# Side-chain replacements in a nanobody against a Flavobacteriaceae secreted Zn-dependent protease

Target, a secreted Zn-dependent protease from Flavobacteriaceae (possibly one domain): MNKIILLLFLVVSISSLSQETNYIDNDTVLSWDMTRKLKWVDFKGVKDTTNYSRHGAVTNYSLYLFPKKIYPKDYEKINVIPLMYKNTSWSVDESVGLLLHEQLHFDIAELYARKIRKCFEELKKGGENNIYTYIKIANELDFQCTEYQKLYDSETRHGQIGLRQLAWQRKIARELNELMNYSYKAKLKDIQN

Starting nanobody, numbered sequentially like the target: QVQLQESGGGLVQPGGSLRLSCAASGDTSNIYVVGWYRQAPGHQRELVAVKSDDGDTEYTESVKGRFTISRDNARKMVYLQMNSLKPEDTAVYYCNALGDSTSGGRERLEMYWGQGTQVTVSS

The two are predicted to dock like this:
Amino acid sequence: MNKIILLLFLVVSISSLSQETNYIDNDTVLSWDMTRKLKWVDFKGVKDTTNYSRHGAVTNYSLYLFPKKIYPKDYEKINVIPLMYKNTSWSVDESVGLLLHEQLHFDIAELYARKIRKCFEELKKGGENNIYTYIKIANELDFQCTEYQKLYDSETRHGQIGLRQLAWQRKIARELNELMNYSYKAKLKDIQN
Amino acid sequence: QVQLQESGGGLVQPGGSLRLSCAASGDTSNIYVVGWYRQAPGHQRELVAVKSDDGDTEYTESVKGRFTISRDNARKMVYLQMNSLKPEDTAVYYCNALGDSTSGGRERLEMYWGQGTQVTVSS
């Protein structure tokens, strides 16, 4: 490749990245992105040891369906991103091991967002135009995500079993890579009305 | 939470009319779409009609011109006027609503259903 062509490609790529935000990161929420890991400063919530006595931290997230107030006529616009809610996520300490455990909760949410996006593409290819079918499959996969999150915590004892934690990290990385074609770059307008 | 309760189903002769009603209770302020589905024995539940808060309505092809959805926000009611009924309209009819909610510090799209009301068009 000519050096001039390479330089122009690099300039365009940098400009494209600066115009396309890969994630949402504001005072209240963080969307998932491979280049933006959780930090303890993201966990702004009040500790709740009453309901979560065995937890060192809680990552409060949702599989957020957008745009907000999606109308049936606009069923093709439906999409999903994981959002971490900073004001209701909390920790009792700031260890690196615990942060890696919480990061995997968020990674599992992205895995299920990619599964949902795959199902949405299949529905669109099949000519499905009923928004309620899209919402139904998203809710089913959200439930499966919740069950998978419980299994992850059970097998790792909330991240306390290091070898199990590492095995889960490797498994989720493989599963995410298998679904890399269903990645999505979240934009701030995706959560705005 | 939103609860939906249907009424107005029954037995009617072909060519007849029925009006289904759906009473909504609870916090309905975030509901932005209401609708009706139906399910006949051995069939998937299908969309019949929807009405959005922006004024748009949509009907499945087989009921266009015969069915009319309407909404009374002050009374928290949704209606389906069904005219020129045919035997193939025989089904359980379900009221449905979409709304945004916040629970546990999370924002969610919620889909609410009634229990259904039977409509039978006699042969």
């Amino acid at each position: 490749m000519n050096k001039i062509i390479l330089l122009l490609f690099l300039v365009v790529s940098i400009s494209s990245l600066s115009q396309e935000t890969n994630y949402i990161d504001n005072d209240t929420v963080l969307s998932w992105d491979m280049t933006r890991k959780l930090k303890w400063v993201d966990f702004k919530g009040v500790k709740d040891t009453t309901n979560y006595s065995r937890h060192g931290a809680v990552t409060n997230y949702s599989l957020y369906l957008f745009p907000k107030k999606i109308y049936p006529k606009d069923y093709e616009k439906i999409n999903v991103i994981p959002l971490m809610y900073k004001n209701t996520s909390w920790s009792v300490d700031e260890s690196v091991g615990l942060l890696l455990h919480e990061q995997l909760h968020f990674d599992i949410a992205e895995l299920y967002a990619r599964k949902i996006r795959k199902c949405f593409e299949e529905l669109k290819k099949g000519g499905e135009n009923n928004i309620y079918t899209y919402i139904k499959i998203a809710n089913e996969l959200d439930f499966q995500c919740t069950e998978y999150q419980k299994l992850y915590d059970s097998e790792t004892r909330h991240g306390q079993i290091g070898l199990r934690q590492l095995a889960w990290q490797r498994k989720i990385a493989r599963e995410l890579n298998e679904l890399m074609n269903y990645s999505y770059k979240a934009k701030l307008k995706d959560i705005q009305n | 939470q939103v609860q939906l309760q249907e009424s107005g189903g029954g037995l009617v002769q072909p060519g007849g009319s029925l009006r289904l009603s759906c009473a909504a209770s609870g916090d309905t302020s975030n509901i932005y779409v209401v609708g009706w589905y139906r399910q006949a024995p051995g069939h998937q539940r299908e969309l019949v009609a929807v009405k959005s808060d922006d004024g748009d309505t949509e009907y499945t092809e087989s009921v266009k011109g015969r069915f009319t959805i309407s909404r009374d926000n002050a009374r928290k009611m949704v209606y389906l006027q069904m005219n020129s009924l045919k035997p193939e309209d025989t089904a359980v009819y379900y009221c449905n609503a979409l709304g945004d909610s916040t629970s546990g510090g999370r924002e969610r799209l919620e889909m609410y259903w009634g229990q259904g009301t039977q409509v039978t068009v006699s042969s």

All structures and binding changes described here are computed for each variant, not measured.

## CDR contacts around target residues 60–73

Predicted binding by the D53F+G104L variant falls far below that of the starting design, the first reference. The model cannot place it reliably. In the reference, binder D53 in CDR2 forms a salt bridge with target K69 and a hydrogen bond with target Y71, neither of which phenylalanine can reproduce. G104 in CDR3 hydrogen-bonds to target N60 through its backbone. Either replacement could be responsible.

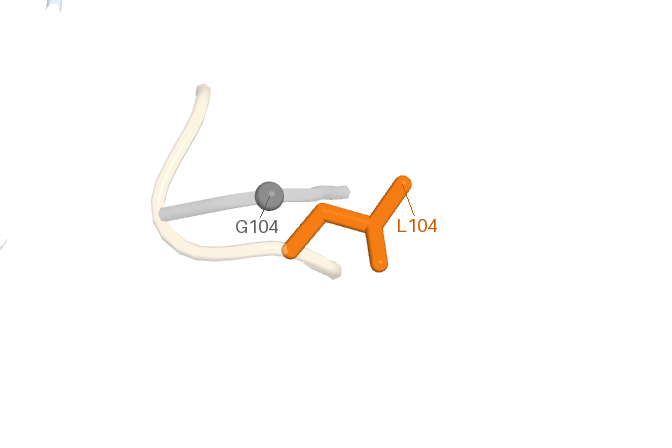
G104L, with no target residue near enough to draw; close-ups show old side chains in gray, new ones in orange and target residues in blue. Only one of the repeated predictions is pictured each time, with dashes for its possible hydrogen bonds; a bond that most other predictions lack is treated as absent in the text.

Edited by Y32I+N96M, the binder is expected to bind far less strongly, and no dependable complex emerges. Y32 in CDR1 lies against target K69, I70 and Y71 and hydrogen-bonds to the I70 backbone. Isoleucine lacks both its ring and its hydroxyl, a plausible cost. Binder N96 in CDR3 has no consistent target contact at this stage.

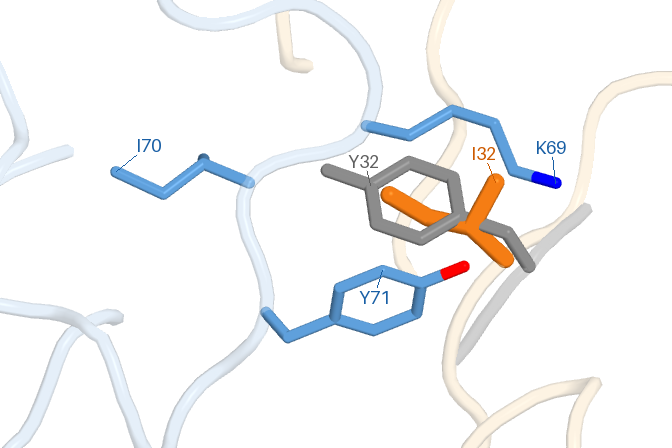
Y32I overlaid on the reference pose, with target K69, I70 and Y71.

With S52D+R108Y, predicted affinity drops sharply and the binding position becomes uncertain. Binder S52 in CDR2 rests against target Y71, where aspartate would add charge beside an already acidic stretch of the binder. In CDR3, tyrosine cannot keep the salt bridge from R108 to target D142.

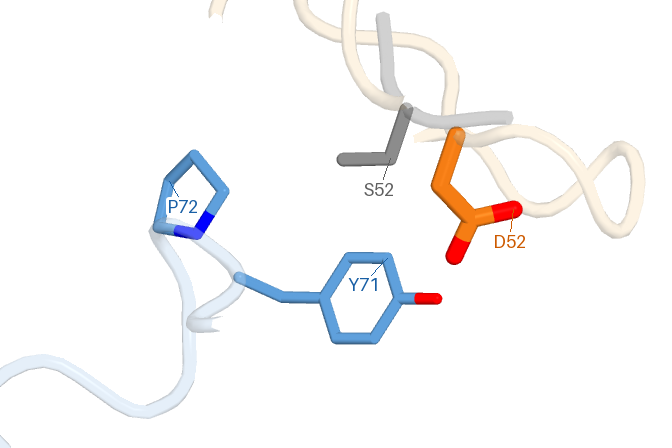
S52D with target Y71 and P72.

Modelled binding after D100S+L109R, both in CDR3, is reduced. Binder D100 touches target K68, whereas serine makes no lasting contact. L109 sits against the hydrophobic target residues L65 and I135. Arginine gives up I135, contacts L65, K68 and I70, and hydrogen-bonds to the L65 and K68 backbone. Binder R106 also loses packing against target N60, and E107 its backbone bond to target Y85. The new polar contacts apparently do not repay these losses.

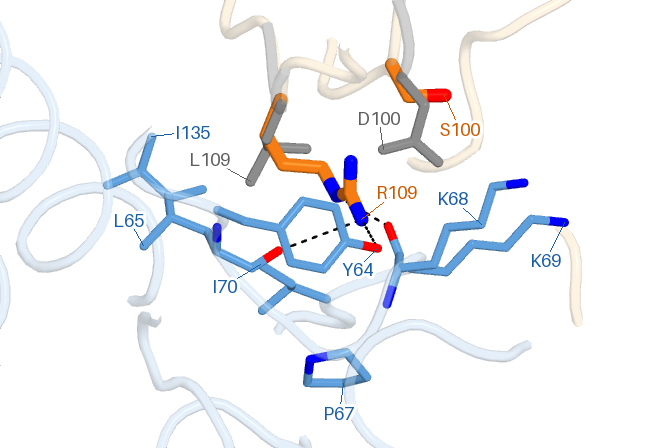
L109R and D100S with target Y64, L65, P67, K68, K69, I70 and I135.

Carrying Y32S+V50N, the nanobody is predicted to be a much weaker binder than the reference. Its placement is unresolved. Serine keeps a hydroxyl at binder position 32 but is probably too short to cover target residues 69–71. In CDR2, asparagine puts a polar amide where V50 meets the nonpolar ring of target P72.

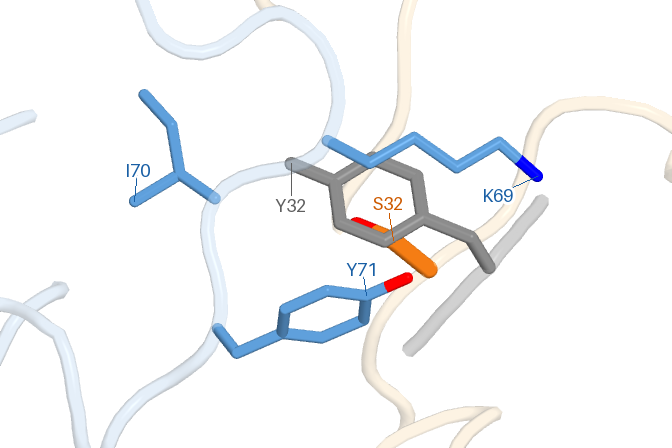
Y32S with target K69, I70 and Y71.

Computed binding after D53S+E107F is far weaker, again without a trustworthy complex. Serine removes the charge that pairs binder D53 with target K69. Binder E107 lies against target Y64 and bonds to Y85 through its backbone, an arrangement that a bulky ring might disturb. The starting design remains the reference.

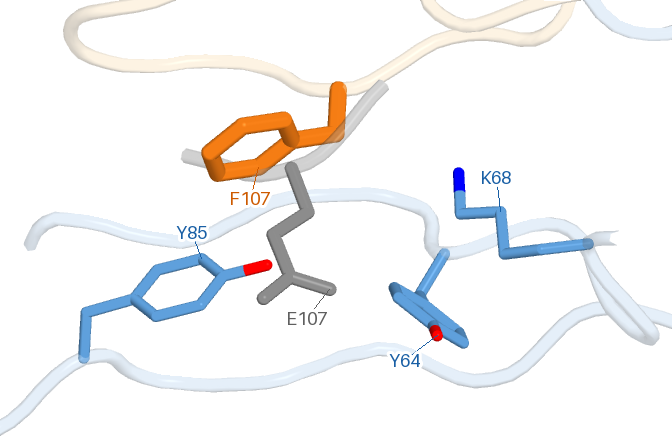
E107F with target Y64, K68 and Y85.

## CDR3 along the target strands

Predicted binding by the R106Q+E107D variant surpasses that of the reference. Binder Q106 keeps arginine's hydrogen bonds to target N60 and the Y61 backbone, and still lies against N60, S62 and Y85, though no longer against Y61. D107 retains the Y64 contact and the backbone bond to Y85, and now also packs against Y85. Shorter polar side chains may fit this surface more closely, although their contributions cannot be separated. This candidate becomes the reference.

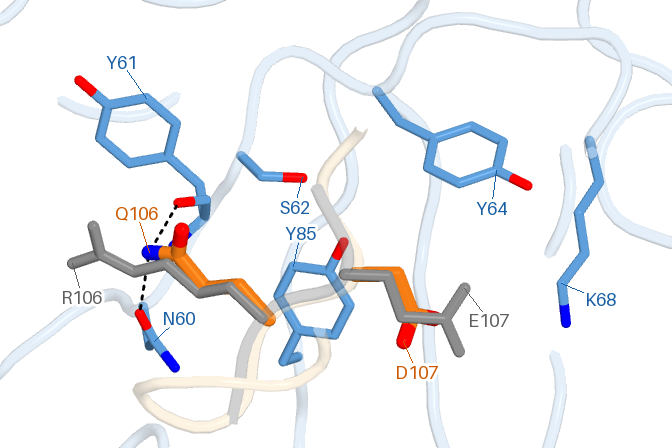
R106Q and E107D with target N60, Y61, S62, Y64, K68 and Y85.

If edited by G104P+D107G, the binder is expected to bind much less strongly. Proline, which has no backbone NH, loses the bond to target N60 and only grazes Y85. G107 merely skims target residues 62–65 and Y85, without aspartate's packing or backbone bond. Binder Q106 loses both hydrogen bonds, and D54 its packing against target Y71. Stiffening one point of the loop while loosening another may shift it out of register.

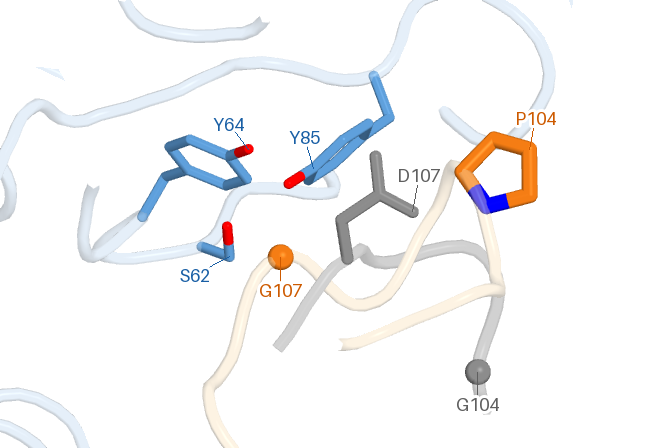
D107G and G104P with target S62, Y64 and Y85.

## Contacts at target Y132, Y85 and K73

With N96I+M111W, computed affinity decreases steeply, and the model settles on no binding mode. In the current reference, binder N96 touches and hydrogen-bonds to target Y132, while M111 in CDR3 lies against Y132, I135 and K136. Isoleucine cannot make that side-chain bond, and tryptophan may be too large for this helical surface.

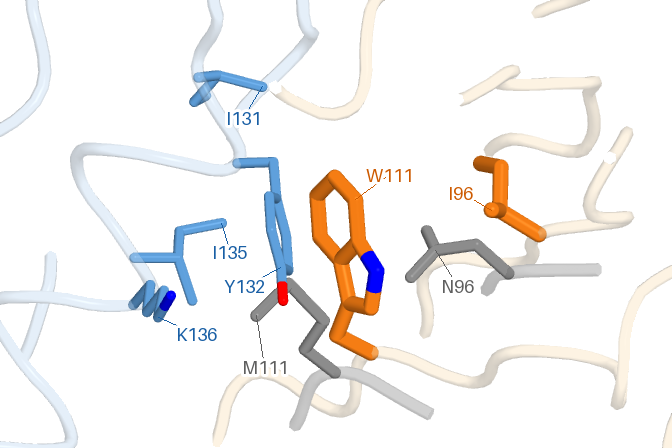
M111W and N96I with target I131, Y132, I135 and K136.

Predicted binding after N96L+Q106Y is greatly reduced, leaving the complex ill defined. Leucine resembles binder N96 in size but cannot hydrogen-bond to target Y132. At binder position 106, a rigid ring may be unable to reproduce the bonds that arginine and glutamine both make to target N60 and Y61.

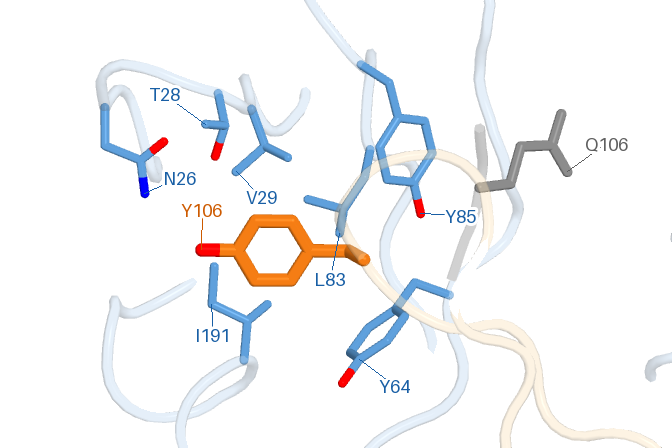
Q106Y overlaid on the reference pose, with target residues including Y64, L83 and Y85.

Carrying D54P+E58D in CDR2, the nanobody is modelled as a far weaker binder, with no reliable position on the target. Binder D54 rests on target Y71 and forms a salt bridge with K73. Proline removes that charge and constrains the loop. Binder E58 only brushes target P72, so D54P is the likelier cause, though it is not tested alone.

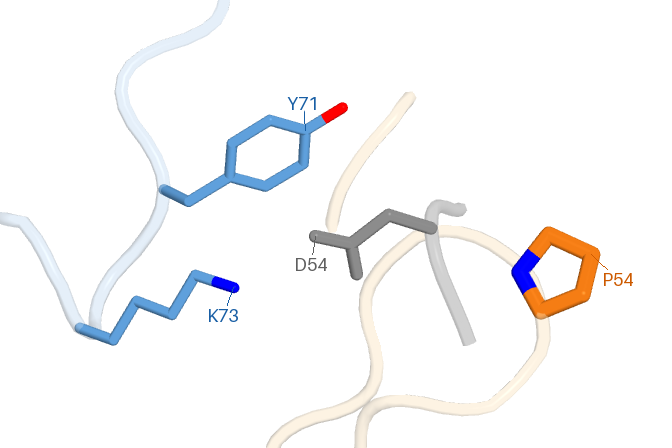
D54P overlaid on the reference pose, with target Y71 and K73.

Expected binding after D107S+L109N is much weaker, and the model finds no convincing fit. Serine offers target Y64 and Y85 less surface than binder D107 does. Asparagine places a polar group where binder L109 meets target L65 and I135, a site that probably prefers a hydrocarbon.

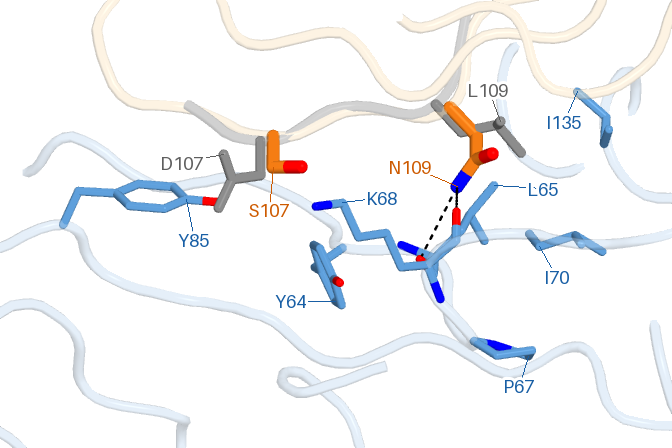
L109N and D107S with target Y64, L65, P67, K68, I70, Y85 and I135.

Predicted binding by the Y32L+N96V variant trails the reference by a wide margin. The nanobody moves to another site: L32 lies against target A167, R170, K171 and R174, and V96 scarcely reaches L163. Both replacements remove hydrogen-bonding groups, which had engaged target I70 and Y132. The move more plausibly reflects loss of the original fit than a useful alternative site.

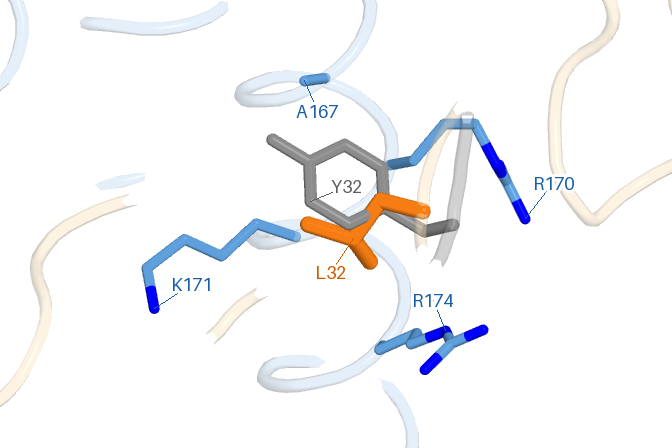
Y32L, with the reference binder overlaid on the new pose, beside target A167, R170, K171 and R174.

If edited by G105E+Q106N, the binder is predicted to bind far less strongly, and its orientation is undetermined. Binder G105 passes lightly over target N60, Y85 and T88, where glutamate adds bulk and charge. Asparagine keeps the amide of Q106 but may be too short to reach target N60 and the Y61 backbone.

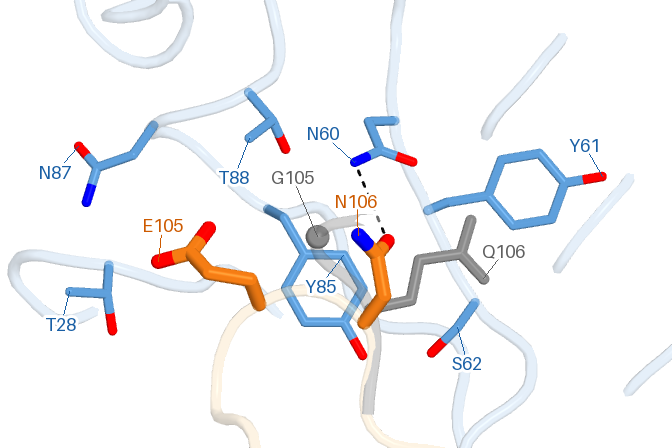
Q106N and G105E with target residues including N60, Y61, S62, Y85 and T88.

With D107N+R108F, modelled affinity falls heavily and no credible complex forms. Asparagine preserves the shape of binder D107, beside target Y64 and Y85, but not its charge. Phenylalanine, like tyrosine earlier, cannot replace the R108 salt bridge to target D142. That shared loss suggests the bridge matters, though both candidates carry a second replacement.

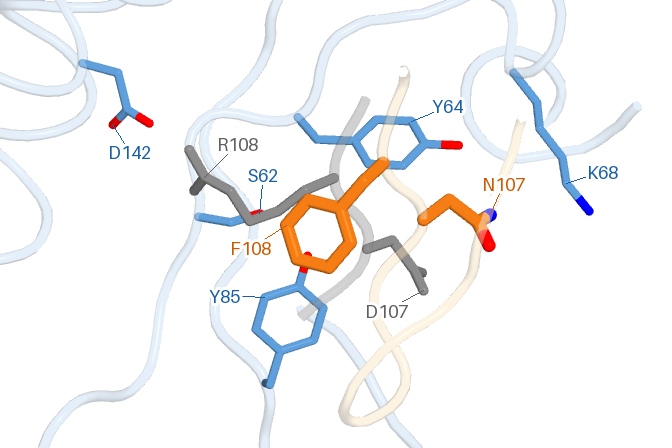
D107N and R108F with target S62, Y64, K68, Y85 and D142.

## CDR3 between the target's K68 loop and I135 helix

Computed binding after Y32A+L109K is sharply reduced, with no stable placement. Alanine removes the ring and hydroxyl that binder Y32 presents to target residues 69–71. Lysine at binder position 109 brings charge to target L65 and I135, so it may suit them as poorly as arginine and asparagine seem to. The R106Q+E107D design remains the reference.

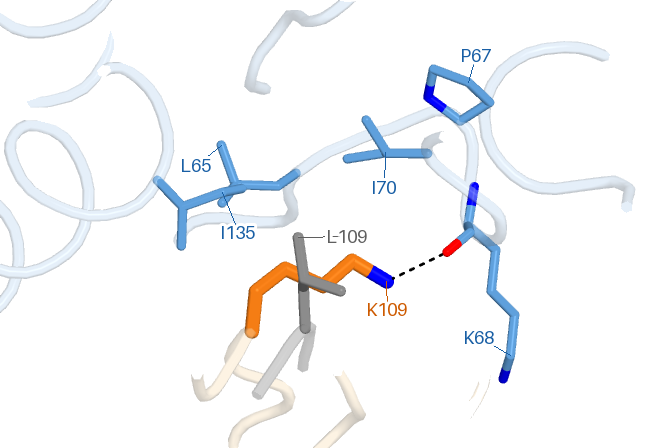
L109K with target L65, P67, K68, I70 and I135.

Carrying D100R+G104T, the nanobody is predicted to be a stronger binder than the reference. Where binder D100 touches only target K68, arginine lies against Y64 and K68 and hydrogen-bonds to the backbone of L65, P67 and K68. Its long side chain and several donors suit backbone carbonyls, even beside a lysine. T104 only grazes target N60, losing glycine's backbone bond, while binder Q106 gains contact with target Y61. The contacts point to R100 as the likelier source of the gain, but both replacements enter the new reference.

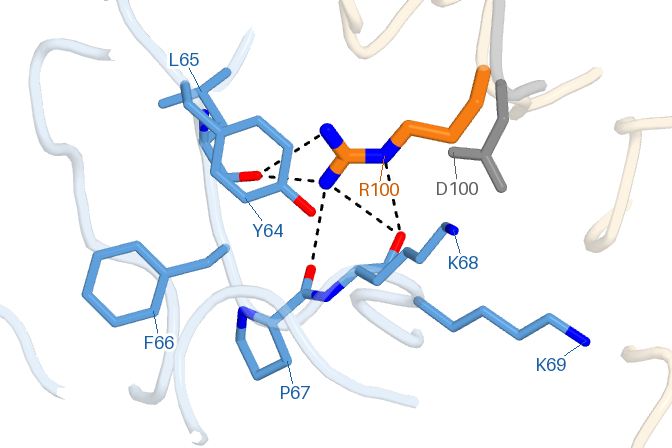
D100R with target Y64, L65, F66, P67, K68 and K69.

Modelled binding after T102I+M111V, both in CDR3, is stronger. Binder position 102 has no persistent target contact either way, and V111 meets target Y132 and I135 just as methionine does, so direct contacts do not explain the gain. Elsewhere, binder N96 recovers its packing and hydrogen bond with target Y132, both absent from the preceding reference. T104 gains a backbone bond to target N60, while binder L98 loses target I135. A small adjustment of the loop may be responsible, and both replacements are kept.

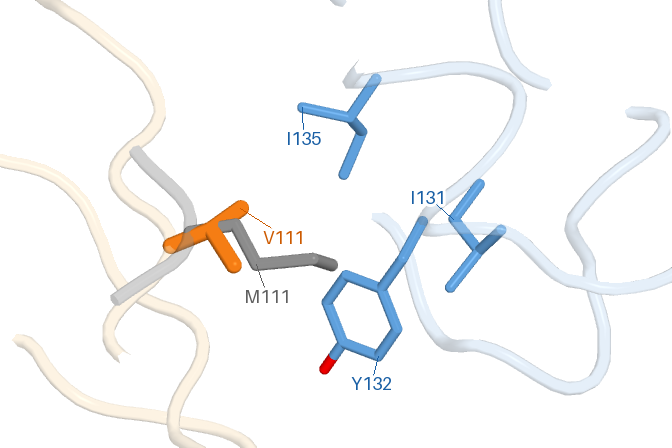
M111V with target I131, Y132 and I135.

## The final complex and the target's preferences

The best design combines D100R+T102I+G104T+R106Q+E107D+M111V, all in CDR3. It is predicted to bind far more strongly than the starting nanobody, with a confidently modelled interface.

Final sequence: QVQLQESGGGLVQPGGSLRLSCAASGDTSNIYVVGWYRQAPGHQRELVAVKSDDGDTEYTESVKGRFTISRDNARKMVYLQMNSLKPEDTAVYYCNALGRSISTGQDRLEVYWGQGTQVTVSS

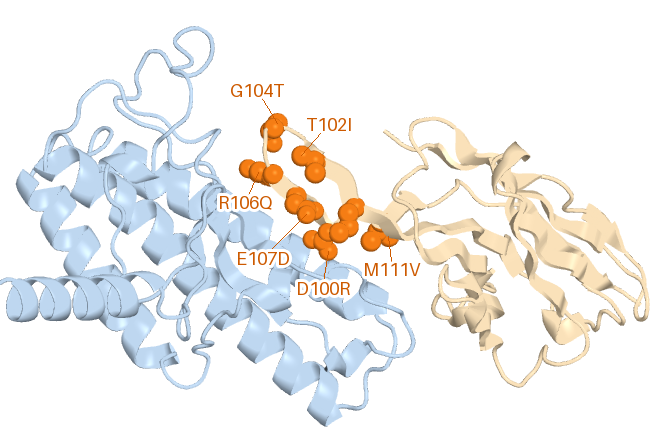
The final complex, with the target in pale blue, the binder in pale orange and side chains that differ from the start as orange spheres.

Because every candidate pairs two replacements, preferences at single positions remain inferences. At the target's K69–K73 loop, the predictions favor tyrosine at binder position 32, small S52 against target Y71, and aspartates at binder positions 53, 54 and 56 to pair with target K69 and K73.

Along the target strands, they favor arginine at binder position 100 to reach the backbone around target L65–K68. Glutamine at 106 serves target N60 and Y61, and aspartate at 107 fits against target Y64 while bonding to Y85 through its backbone. Threonine is accommodated at binder position 104.

Around target Y132, I135 and D142, they favor hydrogen-bonding N96, positively charged R108, and modestly sized hydrophobic L109 and V111 on the binder, with framework Y37 and W113 also resting on Y132.

The predictions argue against removing the Y32 ring or the salt bridges, placing polar or charged groups at binder position 109, and putting hydrophobic residues at 96. Candidates with aromatic rings at 106, 107 or 111, or proline at 54 or 104, also fare poorly.